A phenylalanine at the end of a β-strand was the most distinctive residue of this site, offering a binder both a backbone to pair with and an aromatic ring to lean on. The target was a DUF4262 domain-containing protein from Roseibium sp. RKSG952, possibly just one domain of it, and the binder was a 70-residue minibinder. Every structure and binding verdict here came from computation, not experiment.

Target sequence: MRRRMRKGGVERRLKMVLDKTREHIRKYGWSVIGVFPDQDGGEPGFSYSVGFTHTLKHPEIFVVGLNQQTAQVLLNDLGNRIRKGERFDEPVMVDKLLREYSAAIRPITDETAREYSNVGRAALRGVKFEACQLFYPDQVGRFPWDHDCDPRIAEAQTALFEYVGEPPTGFIPGGRPGH

Starting binder: MKRYPVFLFLFPGMTEEEKEKEKKEMMAAGIEFIDFSDGSDDDFDNEINKYLLKEDDLSKKFAFFQVPLQ

Folding the sequences together gives this model.
Amino acid sequence: MRRRMRKGGVERRLKMVLDKTREHIRKYGWSVIGVFPDQDGGEPGFSYSVGFTHTLKHPEIFVVGLNQQTAQVLLNDLGNRIRKGERFDEPVMVDKLLREYSAAIRPITDETAREYSNVGRAALRGVKFEACQLFYPDQVGRFPWDHDCDPRIAEAQTALFEYVGEPPTGFIPGGRPGH
Amino acid sequence: MKRYPVFLFLFPGMTEEEKEKEKKEMMAAGIEFIDFSDGSDDDFDNEINKYLLKEDDLSKKFAFFQVPLQ
């Protein structure tokens, strides 16, 4: 006996999101959550997996700065590859995900990952998970840690998180500063 | 910084019938449906997609639900 409903309150909508996230994890192994760019704070939009930990024993993966449709395609491809036995839980280059260039994975500190995963953590009822970020390069294959990476690509991807350890192999200058 | 406006994506393994059923269920519960499957009018997004996405992946852009939680 369902009445005609107007747009509900925040609590009702949150409950719907959590229930659907859990349903996707149960039925399909994981869910993907996207978050709008913060127009007031200037932070980029981002997307992340919820359920890799439970289903695949793998860190959740964040993608920052891509529109959510594109991020979803990449995250679902990674999920399928993890299901088949690949691991992206260390700093690594990721081949055959993007059109021409490798992508890269960097583990995220738990502290910063928690700041941006409130809905996912609520869907998992507070079960702890590790996280990493998928990075994509600019048009000539440079990552944010490389010299001269396109600032439009670099600034968005490094706006949210702190990382554990060094980035995977990418552009490596031949020397250090201090000749 | 805790942000709650979220998207829920239809899972790519769903049939078209399953996707339509989930769309109807979510909209009946008062959650707005947003269809960006026709691509972005943002030139930067389109530029990135040309070199990032594999050609087979370009056809996998899906509609999603916008859930305002704030």
């Amino acid at each position: 006996m369902r009445r005609r409903m107007r747009k509900g309150g925040v609590e009702r909508r949150l409950k719907m999101v959590l229930d659907k996230t859990r349903e996707h994890i149960r039925k399909y192994g994981w869910s993907v959550i996207g978050v709008f760019p913060d127009q007031d704070g200037g932070e980029p939009g981002f997307s992340y997996s919820v359920g890799f930990t439970h289903t695949l024993k793998h860190p959740e993966i964040f993608v920052v700065g891509l529109n959510q449709q594109t991020a979803q395609v990449l995250l679902n491809d990674l999920g399928n590859r993890i299901r088949k036995g690949e691991r992206f839980d260390e700093p690594v280059m990721v081949d055959k995900l993007l059109r021409e260039y490798s992508a890269a994975i960097r583990p995220i500190t738990d502290e910063t990952a928690r700041e941006y995963s409130n809905v996912g953590r609520a869907a998992l009822r507070g079960v702890k998970f590790e996280a990493c970020q998928l990075f994509y390069p600019d048009q000539v294959g440079r990552f944010p840690w490389d010299h001269d990476c396109d600032p439009r690509i670099a600034e968005a991807q490094t706006a949210l998180f702190e990382y554990v350890g060094e980035p995977p192999t990418g552009f490596i200058p031949g020397g250090r500063p201090g000749h | 910084m805790k942000r709650y406006p979220v998207f829920l994506f239809l899972f790519p393994g769903m049939t078209e019938e399953e996707k339509e059923k989930e769309k109807k269920e979510m909209m009946a519960a008062g959650i707005e449906f947003i269809d960006f499957s026709d691509g972005s009018d943002d030139d930067f997004d389109n530029e990135i997609n040309k070199y990032l996405l594999k050609e087979d992946d370009l056809s996998k852009k899906f509609a999603f639900f916008q859930v305002p939680l704030q």

The binder's first strand paired with target Gly34 and Phe36, that same phenylalanine. Its first helix lay against target Met16 and Lys20, and its second reached target Arg99 and Pro137. Each trial was compared with the parent sequence, the best design up to that point.

In trial 1, the binder was changed by R3K/F11L/A29F/Y51R. What followed for predicted binding was severe impairment. No reliable pose emerged, so the cause stayed uncertain. In the parent sequence, binder Phe11 had rested on target Tyr28 and Trp30, while binder Tyr51 had hydrogen-bonded to the backbone of target Pro137. Removing both rings may have been costly.

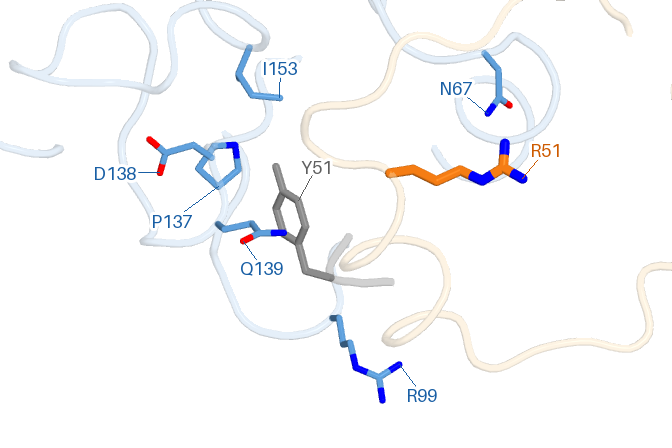
Y51R, laid onto the earlier design's pose near target Pro137, Asp138 and Gln139, with the old side chain gray, the new one orange and target residues blue. These views use one predicted model apiece and draw its polar contacts as dashes; some don't hold up in repeat predictions, and the text doesn't count them.

When it came to F9Q/F36H/L53I/Q66W in trial 2, predicted binding stayed about where it was. On the first strand, binder Gln9 gave up the phenylalanine's packing on target Gln68 and Gln72, but paired its backbone with target Val32 and hydrogen-bonded to target Asn76. Gains and losses may have cancelled, and the parent sequence stood.

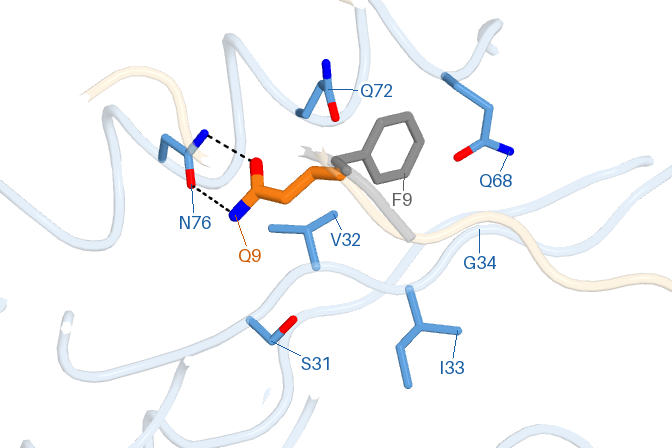
F9Q beside target Val32, Gln68, Gln72 and Asn76.

Trial 3 looked at P5R/Y51W/K60T/F62Y, and the predicted call was enhanced binding. On the second helix, binder Trp51 lost the tyrosine's hydrogen bond but packed across target Pro137, Asp138, Gln139 and Ile153, a patch that plausibly suited a broader ring. Binder Tyr62 packed on target Gln69 and Val73, and binder Arg5 preserved the strand pairing. The credit could not be divided, and all four mutations entered the parent sequence.

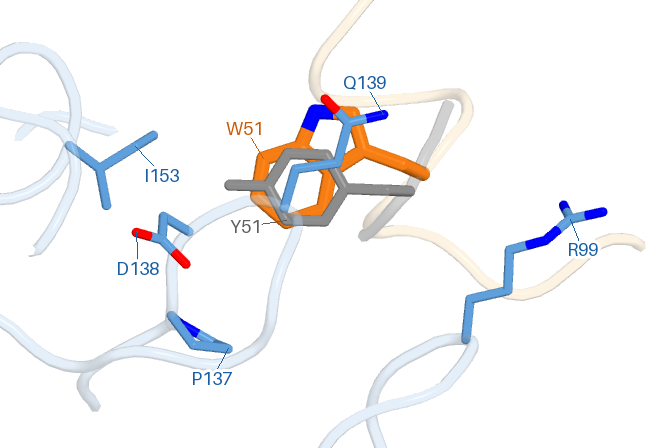
Y51W beside target Pro137, Asp138, Gln139 and Ile153.

Y4L/F9D, in trial 4, likely disfavored complex formation. Binder Asp9 only grazed target Val32 and Gln72, where phenylalanine had packed, and the pose shifted. Since glutamine had been tolerated here, the trouble may have been a short, charged side chain. Binder Leu4 also lost the tyrosine's faint touch on target Val35. Neither was kept.

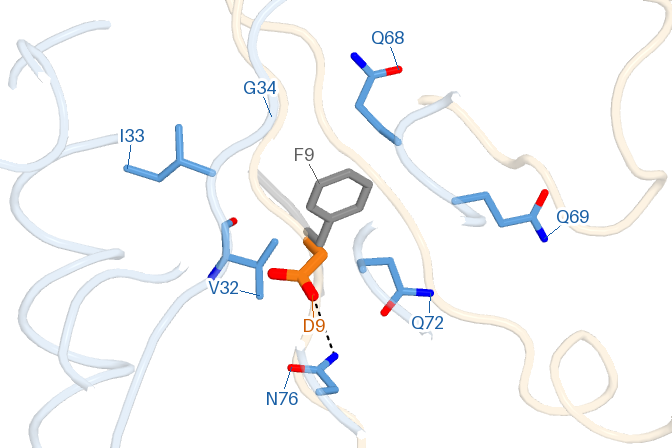
F9D near target Val32, Gln68 and Gln72.

In trial 5, the binder was changed by L10K/P12Q/L52F/Q70F, and heavy impairment of binding was predicted. The variant could not be placed with confidence. Of the replaced residues, only binder Leu52 had been well engaged, nestling among target Leu66, Leu98 and Tyr136. A rigid ring may have fitted poorly there. The set was dropped.

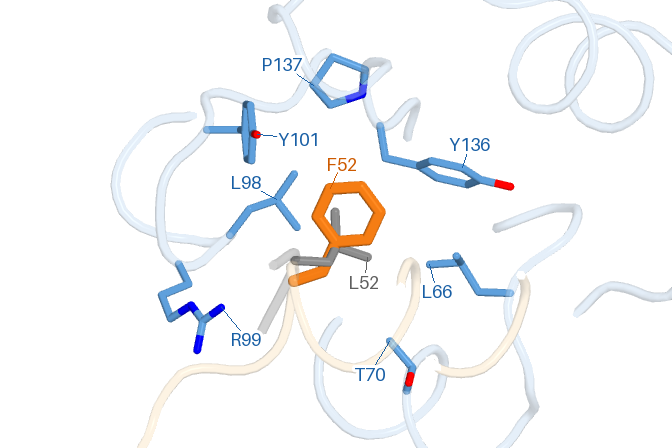
L52F with target Leu66, Leu98 and Tyr136.

With A28I/E55Q in trial 6, predicted binding got much worse, and no dependable pose was found. Binder Ala28, on the first helix, had made no lasting contact, and binder Glu55 had only brushed target Arg99. Neutralizing an acid near an arginine could matter, but these contacts did not explain so large a fall.

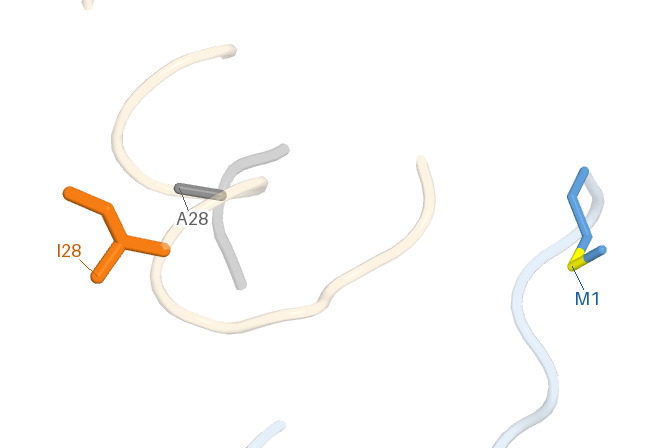
A28I with target Met1.

For F7Q/F11P in trial 7, the predicted call was greatly enhanced binding. Binder Gln7 retained the backbone pairing with target Gly34 and the packing on target Phe36 and Gln68, and added a hydrogen bond to Gln68, which a phenyl ring cannot supply. In the following loop, binder Pro11 sat on target His24 and Tyr28. Binder Arg3 now paired with the backbone of target Asp38, binder Arg5 formed a salt bridge to that aspartate, and binder Val6 reached target Val119. The strand seemed better seated, and both mutations joined the parent sequence.

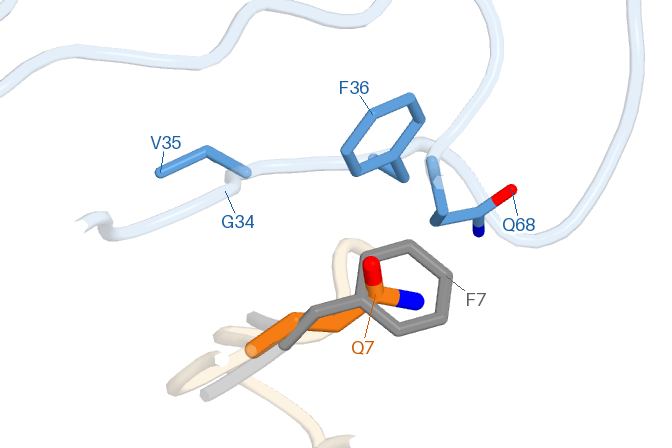
F7Q beside target Gly34, Phe36 and Gln68.

E25Q/L52A/D57E/P68Q, in trial 8, likely disfavored complex formation strongly. Binder Ala52 held its backbone bond to target Arg99 but was too small to reach target Leu66, Leu98 and Tyr136, probably leaving a hydrophobic gap. Binder Gln25 reduced a salt bridge with target Lys20 to a hydrogen bond, and binder Glu57 brought like charge near target Asp77. The pose moved, and the set was discarded.

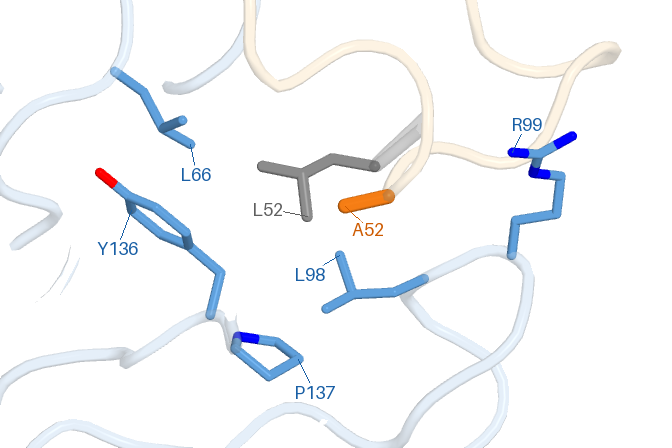
L52A with target Leu66, Leu98, Arg99 and Tyr136.

In trial 9, the binder was changed by R3T/D38L. What followed for modelled binding was impairment. Binder Thr3 lost the arginine's hold on target Asp38, and the salt bridge from binder Arg5 went too. Binder Leu38 gained packing on target Gln69, apparently too little to offset the loosened strand end. The parent sequence remained.

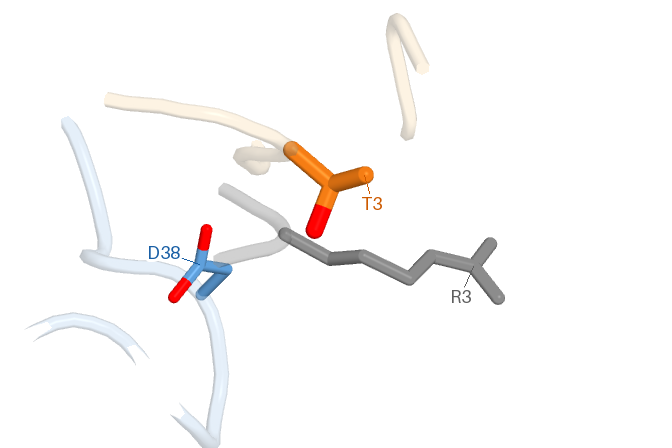
R3T near target Asp38.

When it came to F36K/D38L/K50S in trial 10, predicted binding got better. Binder Lys36 and Leu38 made no persistent target contact, and binder Ser50 merely skimmed target Arg99, so any effect was presumably indirect. Elsewhere, binder Glu47 gained a salt bridge with target Arg152, and binder Trp51 regained target Ile153. All three mutations were carried forward. The presence of D38L here pointed to R3T as the likelier liability in trial 9.

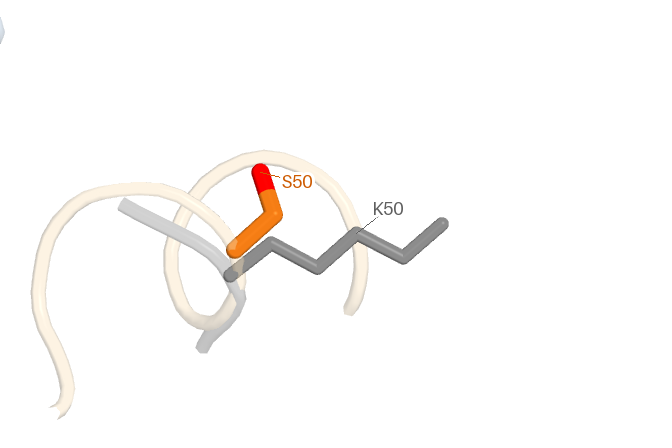
K50S, with no target residue close enough to draw.

Trial 11 looked at Y4I/M14F, and the predicted call was reduced binding. Binder Tyr4 had by now come to cover target Val35, Phe36 and Pro37 and to hydrogen-bond to the backbone of target Glu43. Isoleucine, lacking ring and hydroxyl, did none of this. Binder Phe14 touched target His24 where methionine had touched target Tyr28. Neither mutation was retained.

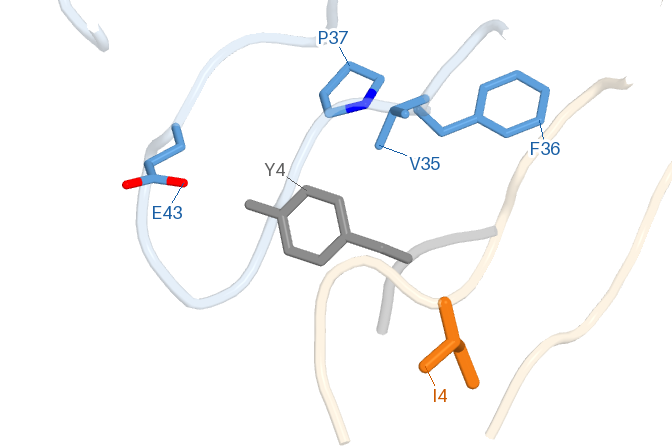
Y4I near target Val35, Phe36, Pro37 and Glu43.

Q7F/G13E/Q70K, in trial 12, likely disfavored complex formation by a wide margin. Binder Phe7 paired and packed as glutamine had, but lost the hydrogen bond to target Gln68. Binder Glu13 gained a salt bridge with target Arg83, though replacing a loop glycine can strain the backbone. The parent sequence stayed.

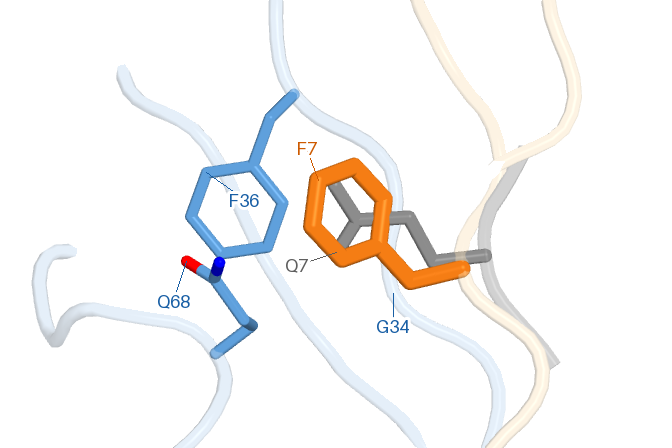
Q7F beside target Gly34, Phe36 and Gln68.

In trial 13, the binder was changed by Q7F/A29F/Q66K, with impairment as the predicted result. Binder Phe29 touched target Met16 as alanine had, and binder Lys66 stayed clear of the target. The hydrogen bond to target Gln68 vanished again, and binder Leu8 slipped off target Val17 and Thr21. The repeated setback suggested that binder Gln7 mattered, and it stayed in place.

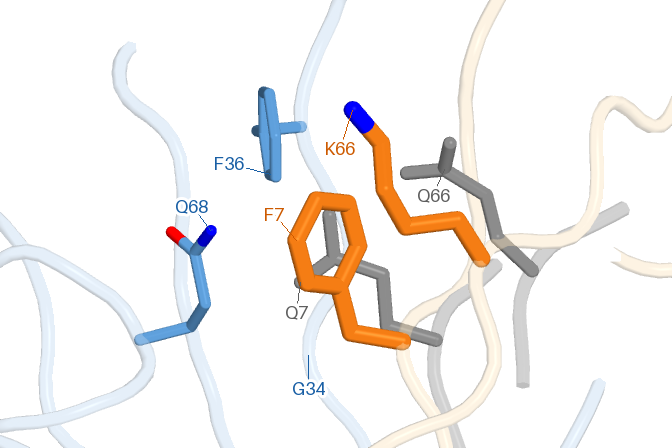
Q7F and Q66K, with target Gly34, Phe36 and Gln68.

With V6T/L52F/E55D/V67E in trial 14, predicted binding got far worse. Binder Phe52 left target Leu66 for target Tyr101 and Pro137, suggesting a different fit in the pocket. The shorter binder Asp55 lost the salt bridge to target Arg99. Polar replacements also gave up packing, binder Thr6 on target Val119 and binder Glu67 on target Arg13, Leu14 and Val17. None was adopted.

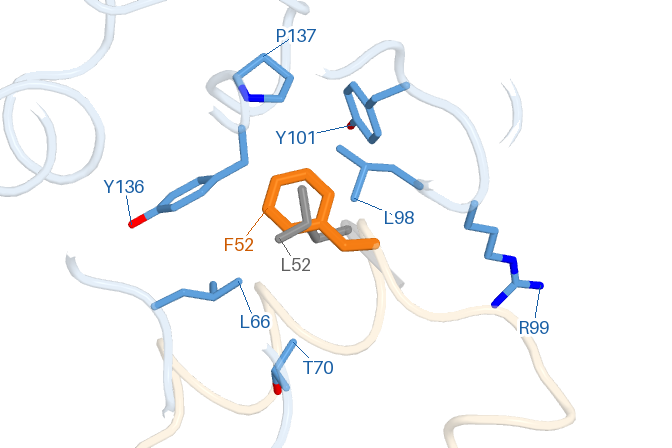
L52F among target Leu66, Leu98, Tyr101, Tyr136 and Pro137.

For R5L/G39A/E55D/L58F in trial 15, the predicted call was sharply reduced binding. Binder Leu5 still paired with target Phe36 but had no charge to offer target Asp38, and binder Asp55 again fell short of target Arg99. Binder Phe58 lost a backbone hydrogen bond to target Gln69. These polar losses probably added up, and the parent sequence held.

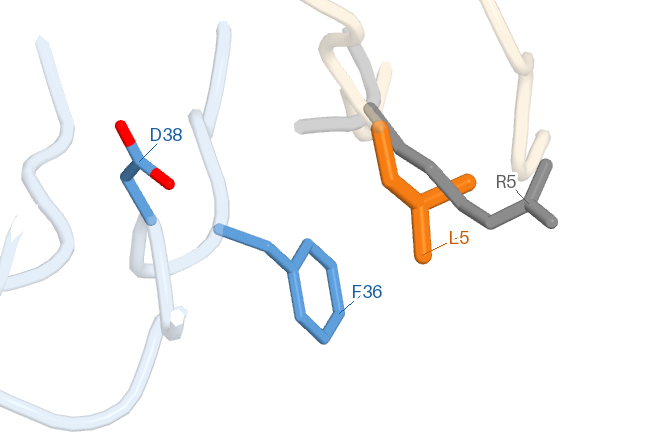
R5L beside target Phe36 and Asp38.

R3S/Q7R/W51F, in trial 16, likely disfavored complex formation. Binder Ser3 remained bonded to target Asp38, but binder Arg7 lost target Gln68, so polarity alone seemed insufficient there. The smaller ring of binder Phe51 no longer reached target Pro137 or Ile153. These mutations were set aside.

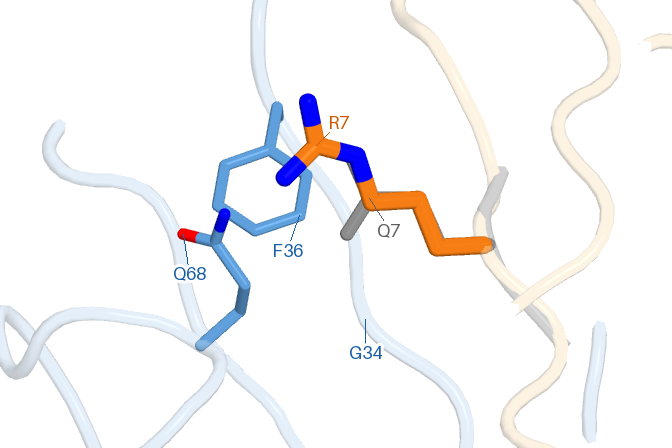
Q7R near target Gly34, Phe36 and Gln68.

The best design was therefore that of trial 10, carrying P5R/F7Q/F11P/F36K/D38L/K50S/Y51W/K60T/F62Y. It was predicted to bind far better than the start, with a confidently modelled interface.

Final binder: MKRYRVQLFLPPGMTEEEKEKEKKEMMAAGIEFIDKSLGSDDDFDNEINSWLLKEDDLSTKYAFFQVPLQ

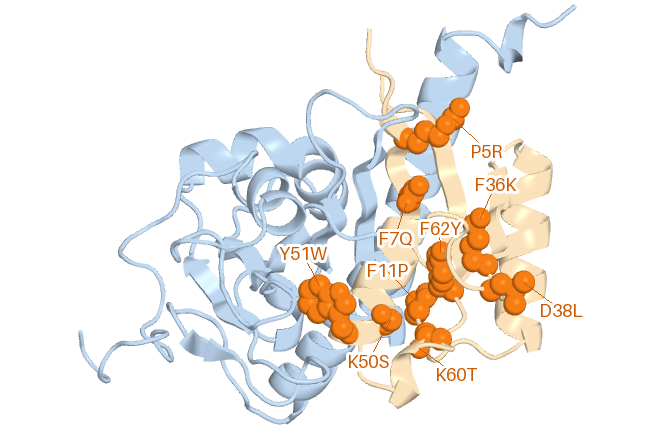
The whole final complex, with the target pale blue, the binder pale orange and side chains that differ from the start as orange spheres.

Since mutations always came in groups, each preference was an inference. Above all, the predictions favored a binder strand paired along target Val32 to Asp38. On the binder, that meant Arg3 and Arg5 for target Asp38, Tyr4 over target Val35 to Pro37, and Gln7 for target Gln68. A second anchor called for the broad ring of binder Trp51 near target Pro137 and Ile153, binder Leu52 in the pocket by target Leu98, and an acid as long as binder Glu55 for target Arg99. Binder Leu8 and Val67 supplied hydrophobic cover for target Val17. The predictions argued against aliphatic replacements at binder position 4, phenylalanine or arginine at 7, aspartate at 9 or 55, a much smaller or bulkier residue at 52, and an acid at 67.